Biochemist: The target is a TonB family protein from Sporocytophaga: MHKIVFTASFLMFSSVVSFSQTSNKNFAVSKTKETSYVNGEDDLYGFIFKHLKYSEEAKAKKIEGEVMVSFFVEKDSSITNIKILRDMGYGCGDSIRALFKNIKYVPAQENGVAVRSNVMVNIPVRSH

The starting minibinder is: MEIVRPRPRRDEEYYFYARLPGGRPRLVRVRAVRWTAEDGRRRPMVFITVTEPEEEEEEDEEEAAALELLIHDRARELLEEEEEEEAQ

A model of the two together, with the target as the first chain:
């Protein structure tokens, strides 16, 4: 059935992310407070840079890359379901997971009510 | 020891909606926090927040993970397009 192949290509692309939908800042933010690291996202980068531990192998090879972590911020502020969606090896994913177990986030709010959020962070790493 | 704070640019925050087939639209926020390294290279940390995430856990963890990756890739594309426009 060629309809499935042809339409599946368009449907899969359109169903995941619609490029015709505008990324309208005003449309997206009404009455929502975003989840964030307790000291702000700007400070989280500095915190990771200072506290991320690299394996001896990573240091020796002077690695540079990115790690993507995903987690949920629950309504009660707890962080759950920490996943490494993209890892670069050398123990970097495990180090990021360990670091994120101890950070604190503020849950998102909608009309003053805490709501659950999925947070994904693409983190640059450099062992040297 | 002193923590140096990067200053994010306001145009690095974007919003869009995303959904799986049959799922409800989710509001996605994308923000890049940029930092100029001592060697002059910029290495943004990209935050992607999906408010009111899909709660159909029985649907498929694999599909949820795939959606997360696709959202991340789209967010990176948007940020790269913005950088190219500013460089012109």
């Amino acid at each position: 059935m060629h309809k499935i192949v042809f339409t599946a290509s368009f449907l899969m692309f359109s169903s995941v992310v619609s490029f015709s939908q505008t990324s309208n800042k005003n449309f997206a933010v009404s009455k929502t407070k975003e989840t964030s690291y307790v000291n702000g996202e700007d400070d989280l980068y500095g915190f990771i840079f200072k506290h991320l531990k690299y394996s001896e192998e990573a240091k020796a090879k002077k690695i540079e890359g990115e790690v993507m972590v995903s987690f949920f911020v629950e309504k009660d502020s707890s962080i759950t379901n920490i996943k490494i969606l993209r890892d670069m090896g050398y123990g970097c994913g495990d180090s990021i997971r360990a670091l994120f177990k101890n950070i604190k986030y503020v849950p998102a709010q909608e009309n003053g009510v805490a709501v659950r959020s999925n947070v994904m962070v693409n983190i640059p790493v450099r062992s040297h | 020891m002193e923590i140096v704070r990067p200053r994010p640019r306001r145009d690095e925050e974007y919003y869009f909606y995303a959904r799986l087939p049959g799922g409800r639209p989710r509001l996605v926020r994308v923000r890049a926090v940029r930092w100029t390294a001592e060697d002059g290279r910029r290495r943004p940390m990209v935050f992607i927040t999906v408010t009111e995430p899909e709660e159909e856990e029985e649907e498929d963890e694999e599909e949820a993970a795939a959606l997360e990756l696709l959202i991340h890739d789209r967010a990176r594309e948007l940020l790269e397009e913005e950088e190219e426009e500013e460089a012109q």

Structural biologist: Every structure and binding effect we discuss is a computational prediction, not a measurement.

Biochemist: With the starting design as the reference, what does the binder mutant I3L+M45Y do?

Structural biologist: Loop residue I3 touches target K50, while M45, on strand 3, nestles among target L44, Y45, I48, V121, I123 and P124. Computed binding goes down sharply, and the binder can no longer be placed reliably. A rigid tyrosine probably fits that hydrophobic site poorly, though I3L may contribute.

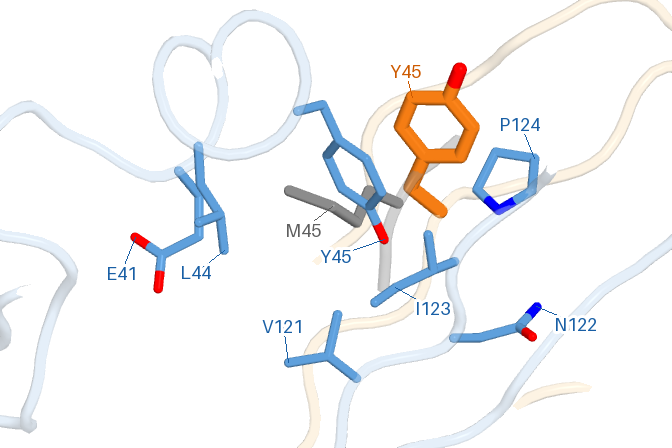
M45Y near target L44, Y45, V121 and I123, with the old side chain gray, the new one orange and target residues blue. Only one of the repeated predictions is pictured each time, with dashes for its possible hydrogen bonds; a bond that most other predictions lack is treated as absent in the text.

Biochemist: What about Y15M+D73A?

Structural biologist: Y15, on strand 1, lies against target K25, A28 and V29, and helix residue D73 forms a salt bridge with target R86. Computed binding hardly moves. Neither replacement holds a contact, so both original interactions seem dispensable.

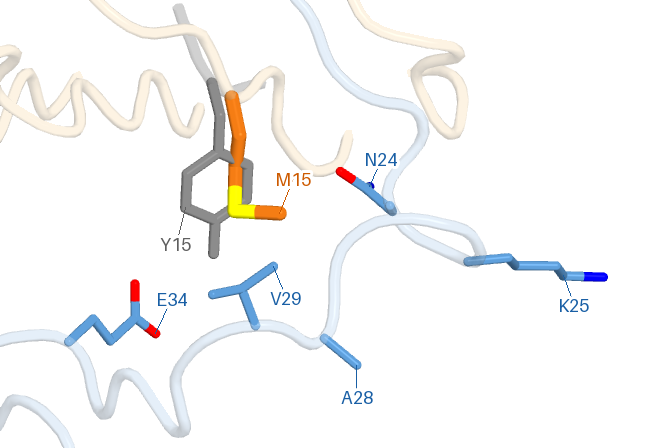
Y15M beside target K25, A28 and V29.

Biochemist: And F47L+E68S?

Structural biologist: F47, on strand 3, rests against target E41, L44 and V121. In the helix, E68 hydrogen-bonds to target S70 and N118 and touches L85 and M120. This is a predicted loss, with no dependable binding arrangement. The smaller side chains may fall short of their partners, but their effects can't be separated.

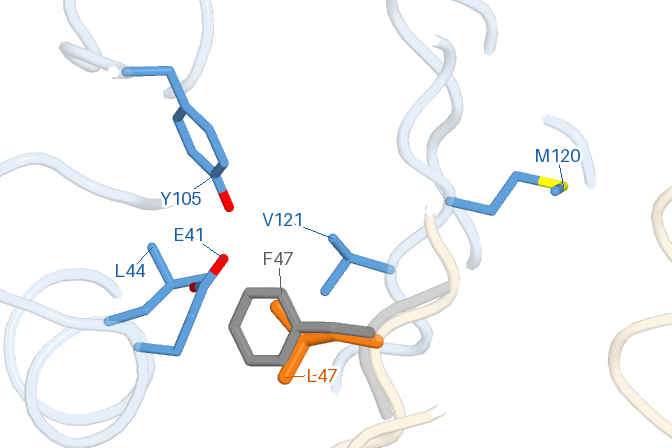
F47L with target E41, L44 and V121.

Biochemist: How does R5Y+R74L fare?

Structural biologist: Loop residue R5 pairs with target D43, and helix residue R74 touches target F19. Computed binding stays level. The binder shifts, Y5 grazes target F6 and L74 finds no partner, suggesting that neither arginine is essential.

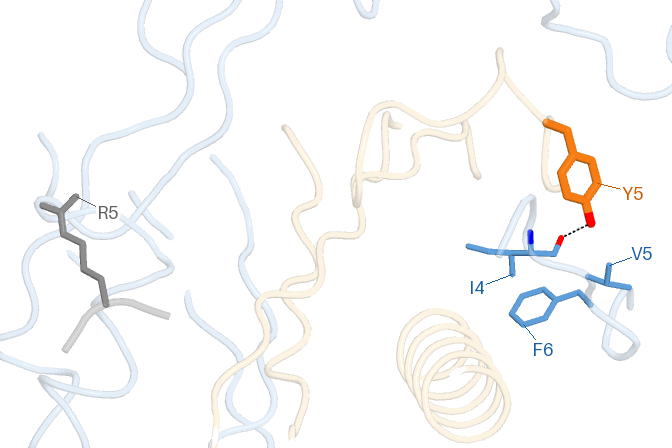
R5Y near target I4, V5 and F6, with the old binder laid onto the new pose.

Biochemist: What happens with P21H+R31Y?

Structural biologist: P21, in a loop, touches target S15, and R31, on strand 2, forms salt bridges with target E41 and D42. There is no clear predicted gain or loss. In a shifted pose, H21 has no lasting contact, while Y31 hydrogen-bonds to target E41, perhaps compensating for the lost bridges.

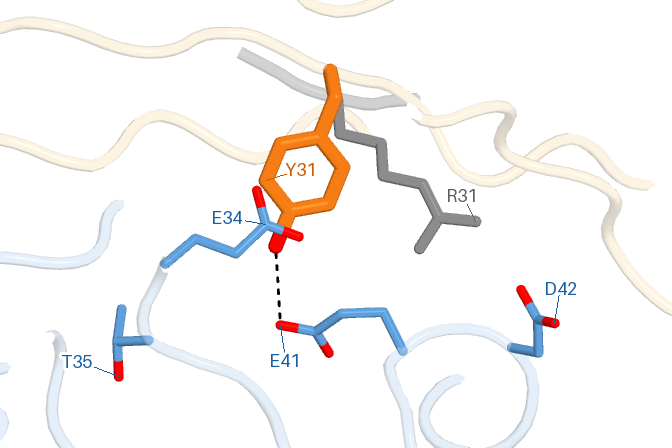
R31Y beside target E41 and D42.

Biochemist: And L67M+L78M?

Structural biologist: Neither helix leucine has a steady target partner. Computed binding is essentially unchanged. M67 stays free and M78 reaches target Q21, apparently a contact of little value.

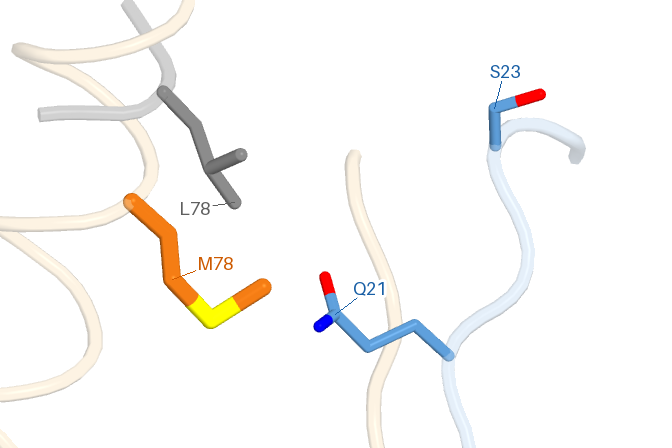
L78M with target Q21 and S23.

Biochemist: What does P53S+L69E do?

Structural biologist: Loop residue P53 has no regular contact, while helix residue L69 leans on target M68, L85 and R86. Computed binding holds steady. S53 brushes target E110 and E69 gives up the leucine's contacts, so that packing looks optional.

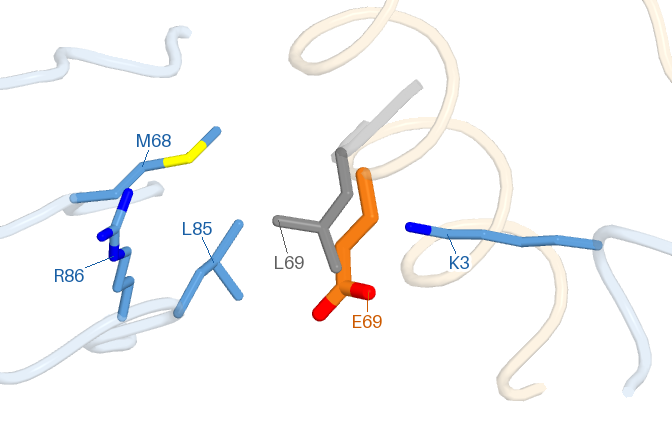
L69E near target M68, L85 and R86.

Biochemist: How about P21L+M45L?

Structural biologist: P21 touches target S15, and M45 occupies the hydrophobic site around target Y45 and I123. The predicted loss is large, and no convincing complex emerges. Since position 21 tolerates histidine, suspicion falls on M45L. Methionine's flexible, unbranched chain may fit where neither leucine nor tyrosine can, although neither substitution appears alone.

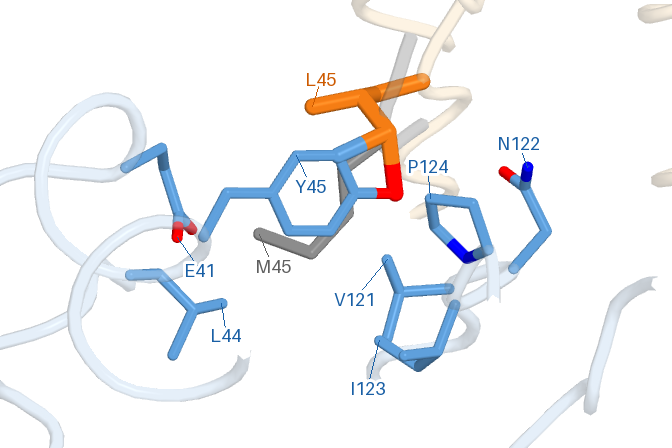
M45L among target L44, Y45, V121 and I123.

Biochemist: What about W35Y+V46L?

Structural biologist: W35, on strand 2, covers target Y45 and G46, and V46, on strand 3, pairs backbone to backbone with target N122. Computed binding goes up, making this mutant the reference. The binder shifts, Y35 meets target Y45 and P124, and the backbones of binder L46 and P44 hydrogen-bond to target N122. The smaller ring may seat better, but either substitution could be responsible.

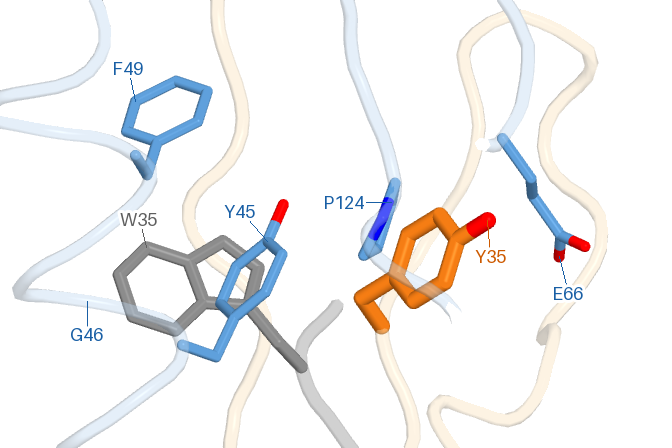
W35Y with target Y45, G46 and P124.

Biochemist: On that background, what does A18S+V50N do?

Structural biologist: A18, on strand 1, has no stable contact, and V50, on strand 3, shares a backbone hydrogen bond with target N118. The result is a predicted loss. S18 stays free and N50 keeps that bond, but the pose changes and binder E68 loses target S70 and K83. Asparagine favors strands less than valine does, which may unsettle the pairing.

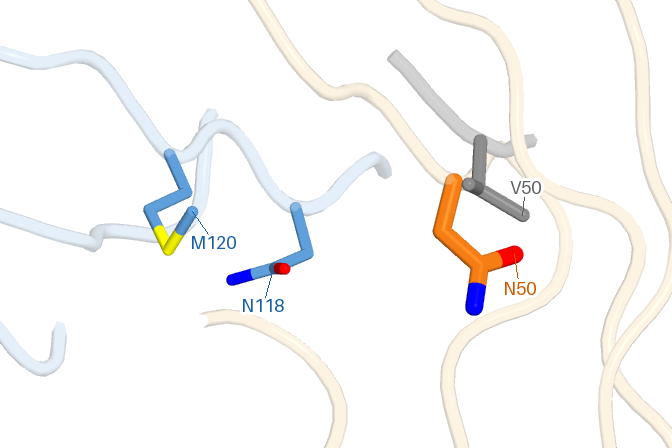
V50N beside target N118 and M120.

Biochemist: And I3P+E52N?

Structural biologist: Both sit in loops. In this reference I3 has no steady partner, while E52 bonds to the backbone of target R116. This brings a predicted gain and becomes the reference. P3 touches target F49, and N52 keeps the backbone bond, contacts target V115 and hydrogen-bonds to target E110. A neutral amide plausibly suits that acidic neighbor better than glutamate does, though proline may also help.

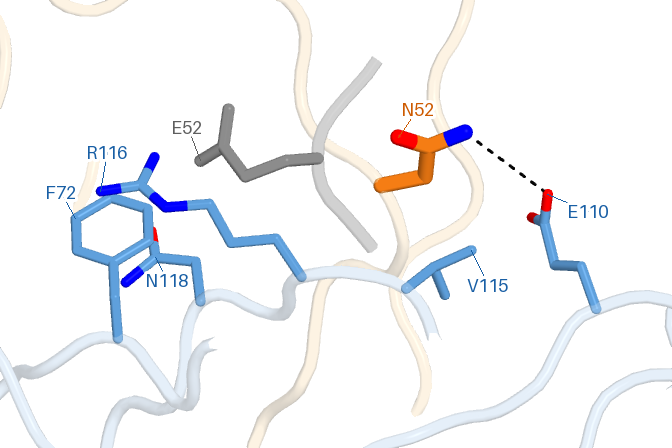
E52N with target E110, V115 and R116.

Biochemist: How does A65L+L70H compare?

Structural biologist: In the helix, A65 skims target K83 and L85, and L70 lies against target F13 and V17. Computed binding goes down. L65 meets target L85, but H70 holds no contact, and the shifted binder loses backbone bonds to target S18 and S20. Giving up a hydrophobic contact may be costly, or the bulkier L65 may displace the helix.

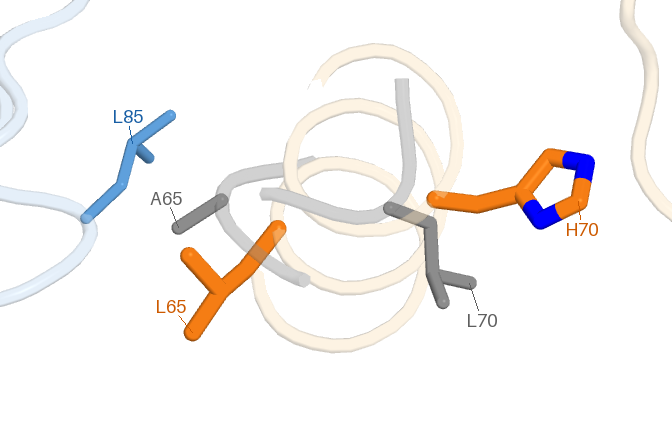
L70H and A65L with target L85, the old binder laid onto the new pose.

Biochemist: What happens with I48Y+E68L?

Structural biologist: I48, on strand 3, touches target M120 and pairs with its backbone. E68 hydrogen-bonds to target S70 and N118, bridges to K83 and touches L85 and M120. Computed binding goes down steeply. Y48 keeps the isoleucine's contacts, whereas L68 retains only target M120. Leucine cannot supply the polar network, which is the likelier cause, although tyrosine's bulk may contribute to the accompanying shift.

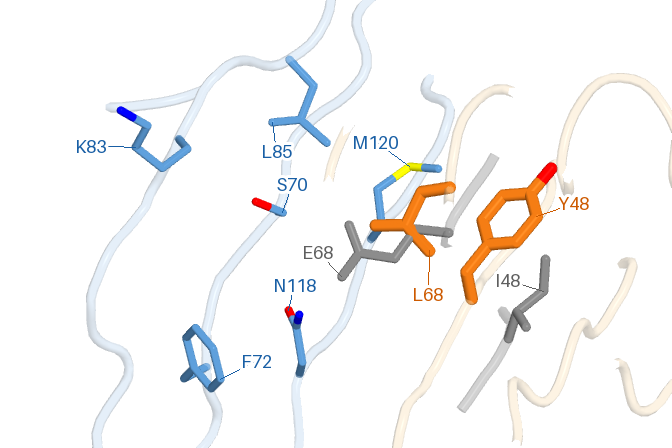
E68L and I48Y near target S70, K83, N118 and M120.

Biochemist: And P6H+L78T?

Structural biologist: Loop residue P6 rests on target Y45, and helix residue L78 on target Q21. There is a predicted loss. H6 loses its contact and T78 only grazes its partner. Poorer packing at either site could explain it, as could a looser loop without proline.

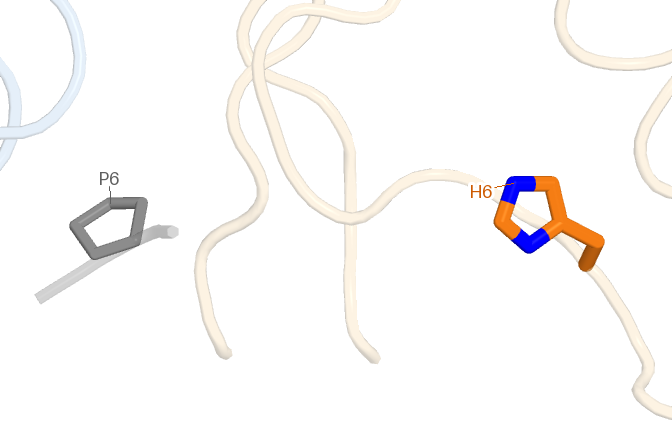
P6H, with the old binder laid onto the new pose and no target residue close enough to draw.

Biochemist: What about R7N+L67F?

Structural biologist: R7, in a loop, has no lasting contact, and helix residue L67 now touches target V17. Computed binding is about the same. Neither replacement engages the target, and binder L70 also lets go of target V17, suggesting that contact matters little.

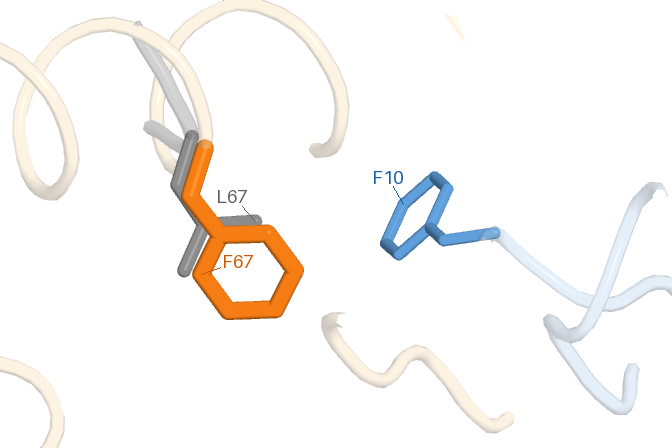
L67F near target F10, with the old binder laid onto the new pose.

Biochemist: How does E13R+R43P fare?

Structural biologist: Neither E13, on strand 1, nor loop residue R43 has a steady partner. Computed binding goes up, and this mutant becomes the reference. R13 forms a salt bridge with target E34, and P43 settles against target P124. The binder shifts, bringing its R42 onto target F49 and releasing target F19 and S20. Matched charges and a stiffer approach to strand 3 are both plausible reasons.

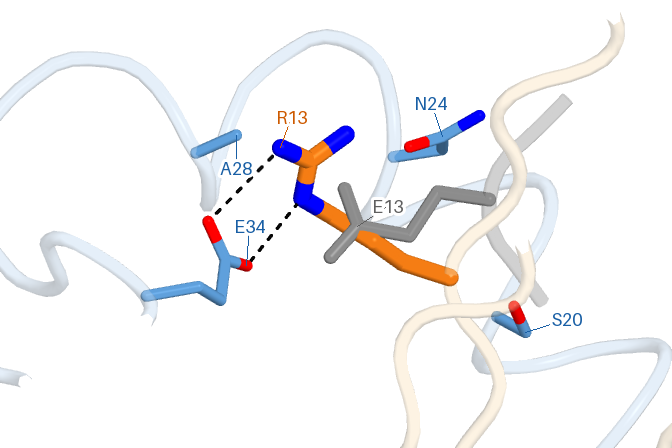
E13R near target A28 and E34, with the old binder laid onto the new pose.

Biochemist: And R10A+A37F?

Structural biologist: R10, on strand 1, has no regular contact, and loop residue A37 just reaches target Y45. Computed binding shows no real change. A10 stays free, F37 lies against target Y45, and binder R31 gains a salt bridge with target E34 as the pose shifts. The contacts don't explain why no benefit follows.

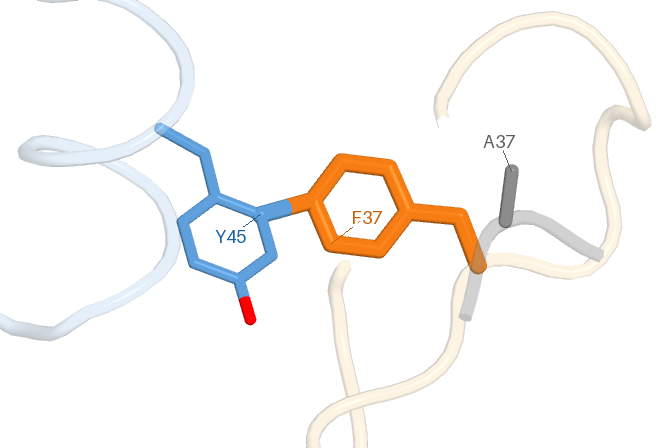
A37F beside target Y45.

Biochemist: Which design is best overall?

Structural biologist: The one carrying I3P+E13R+W35Y+R43P+V46L+E52N, a large predicted gain over the start, with a confidently modelled interface: MEPVRPRPRRDERYYFYARLPGGRPRLVRVRAVRYTAEDGRRPPMLFITVTNPEEEEEEDEEEAAALELLIHDRARELLEEEEEEEAQ

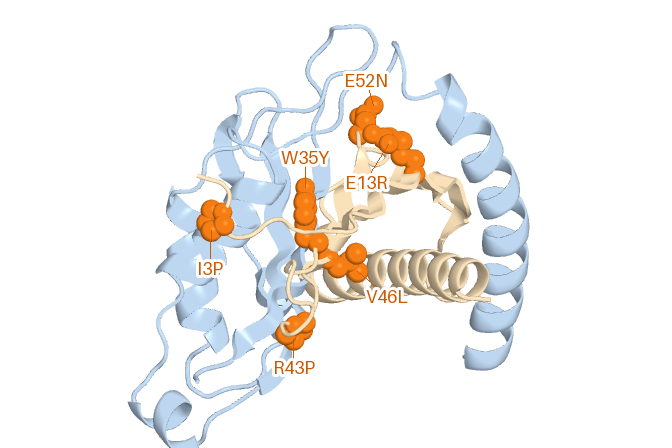
The final complex, with the target pale blue, the binder pale orange and side chains that differ from the start as orange spheres.

Biochemist: So what does this target want from a binder?

Structural biologist: The predictions favor an extended backbone pairing, with binder positions 46, 48, 50 and 52 bonded to target N122, M120, N118 and R116. Alongside it, they favor a flexible methionine at 45 and a phenylalanine at 47 on the hydrophobic surface around target V121, plus a glutamate at 68 facing target S70 and K83.

Around that core, the preferred binder has asparagine at 52 for target E110, arginine at 13 for target E34, proline at 43 against target P124 and tyrosine at 35. Because the substitutions come in pairs, each individual preference is an inference.

The predictions argue against branched or aromatic replacements at 45, shrinking 47, removing the charge at 68 or putting a poor strand former at 50. They also advise caution at 6, 65, 70 and 78, whereas binder contacts at 5, 15, 69, 73 and 74 appear expendable.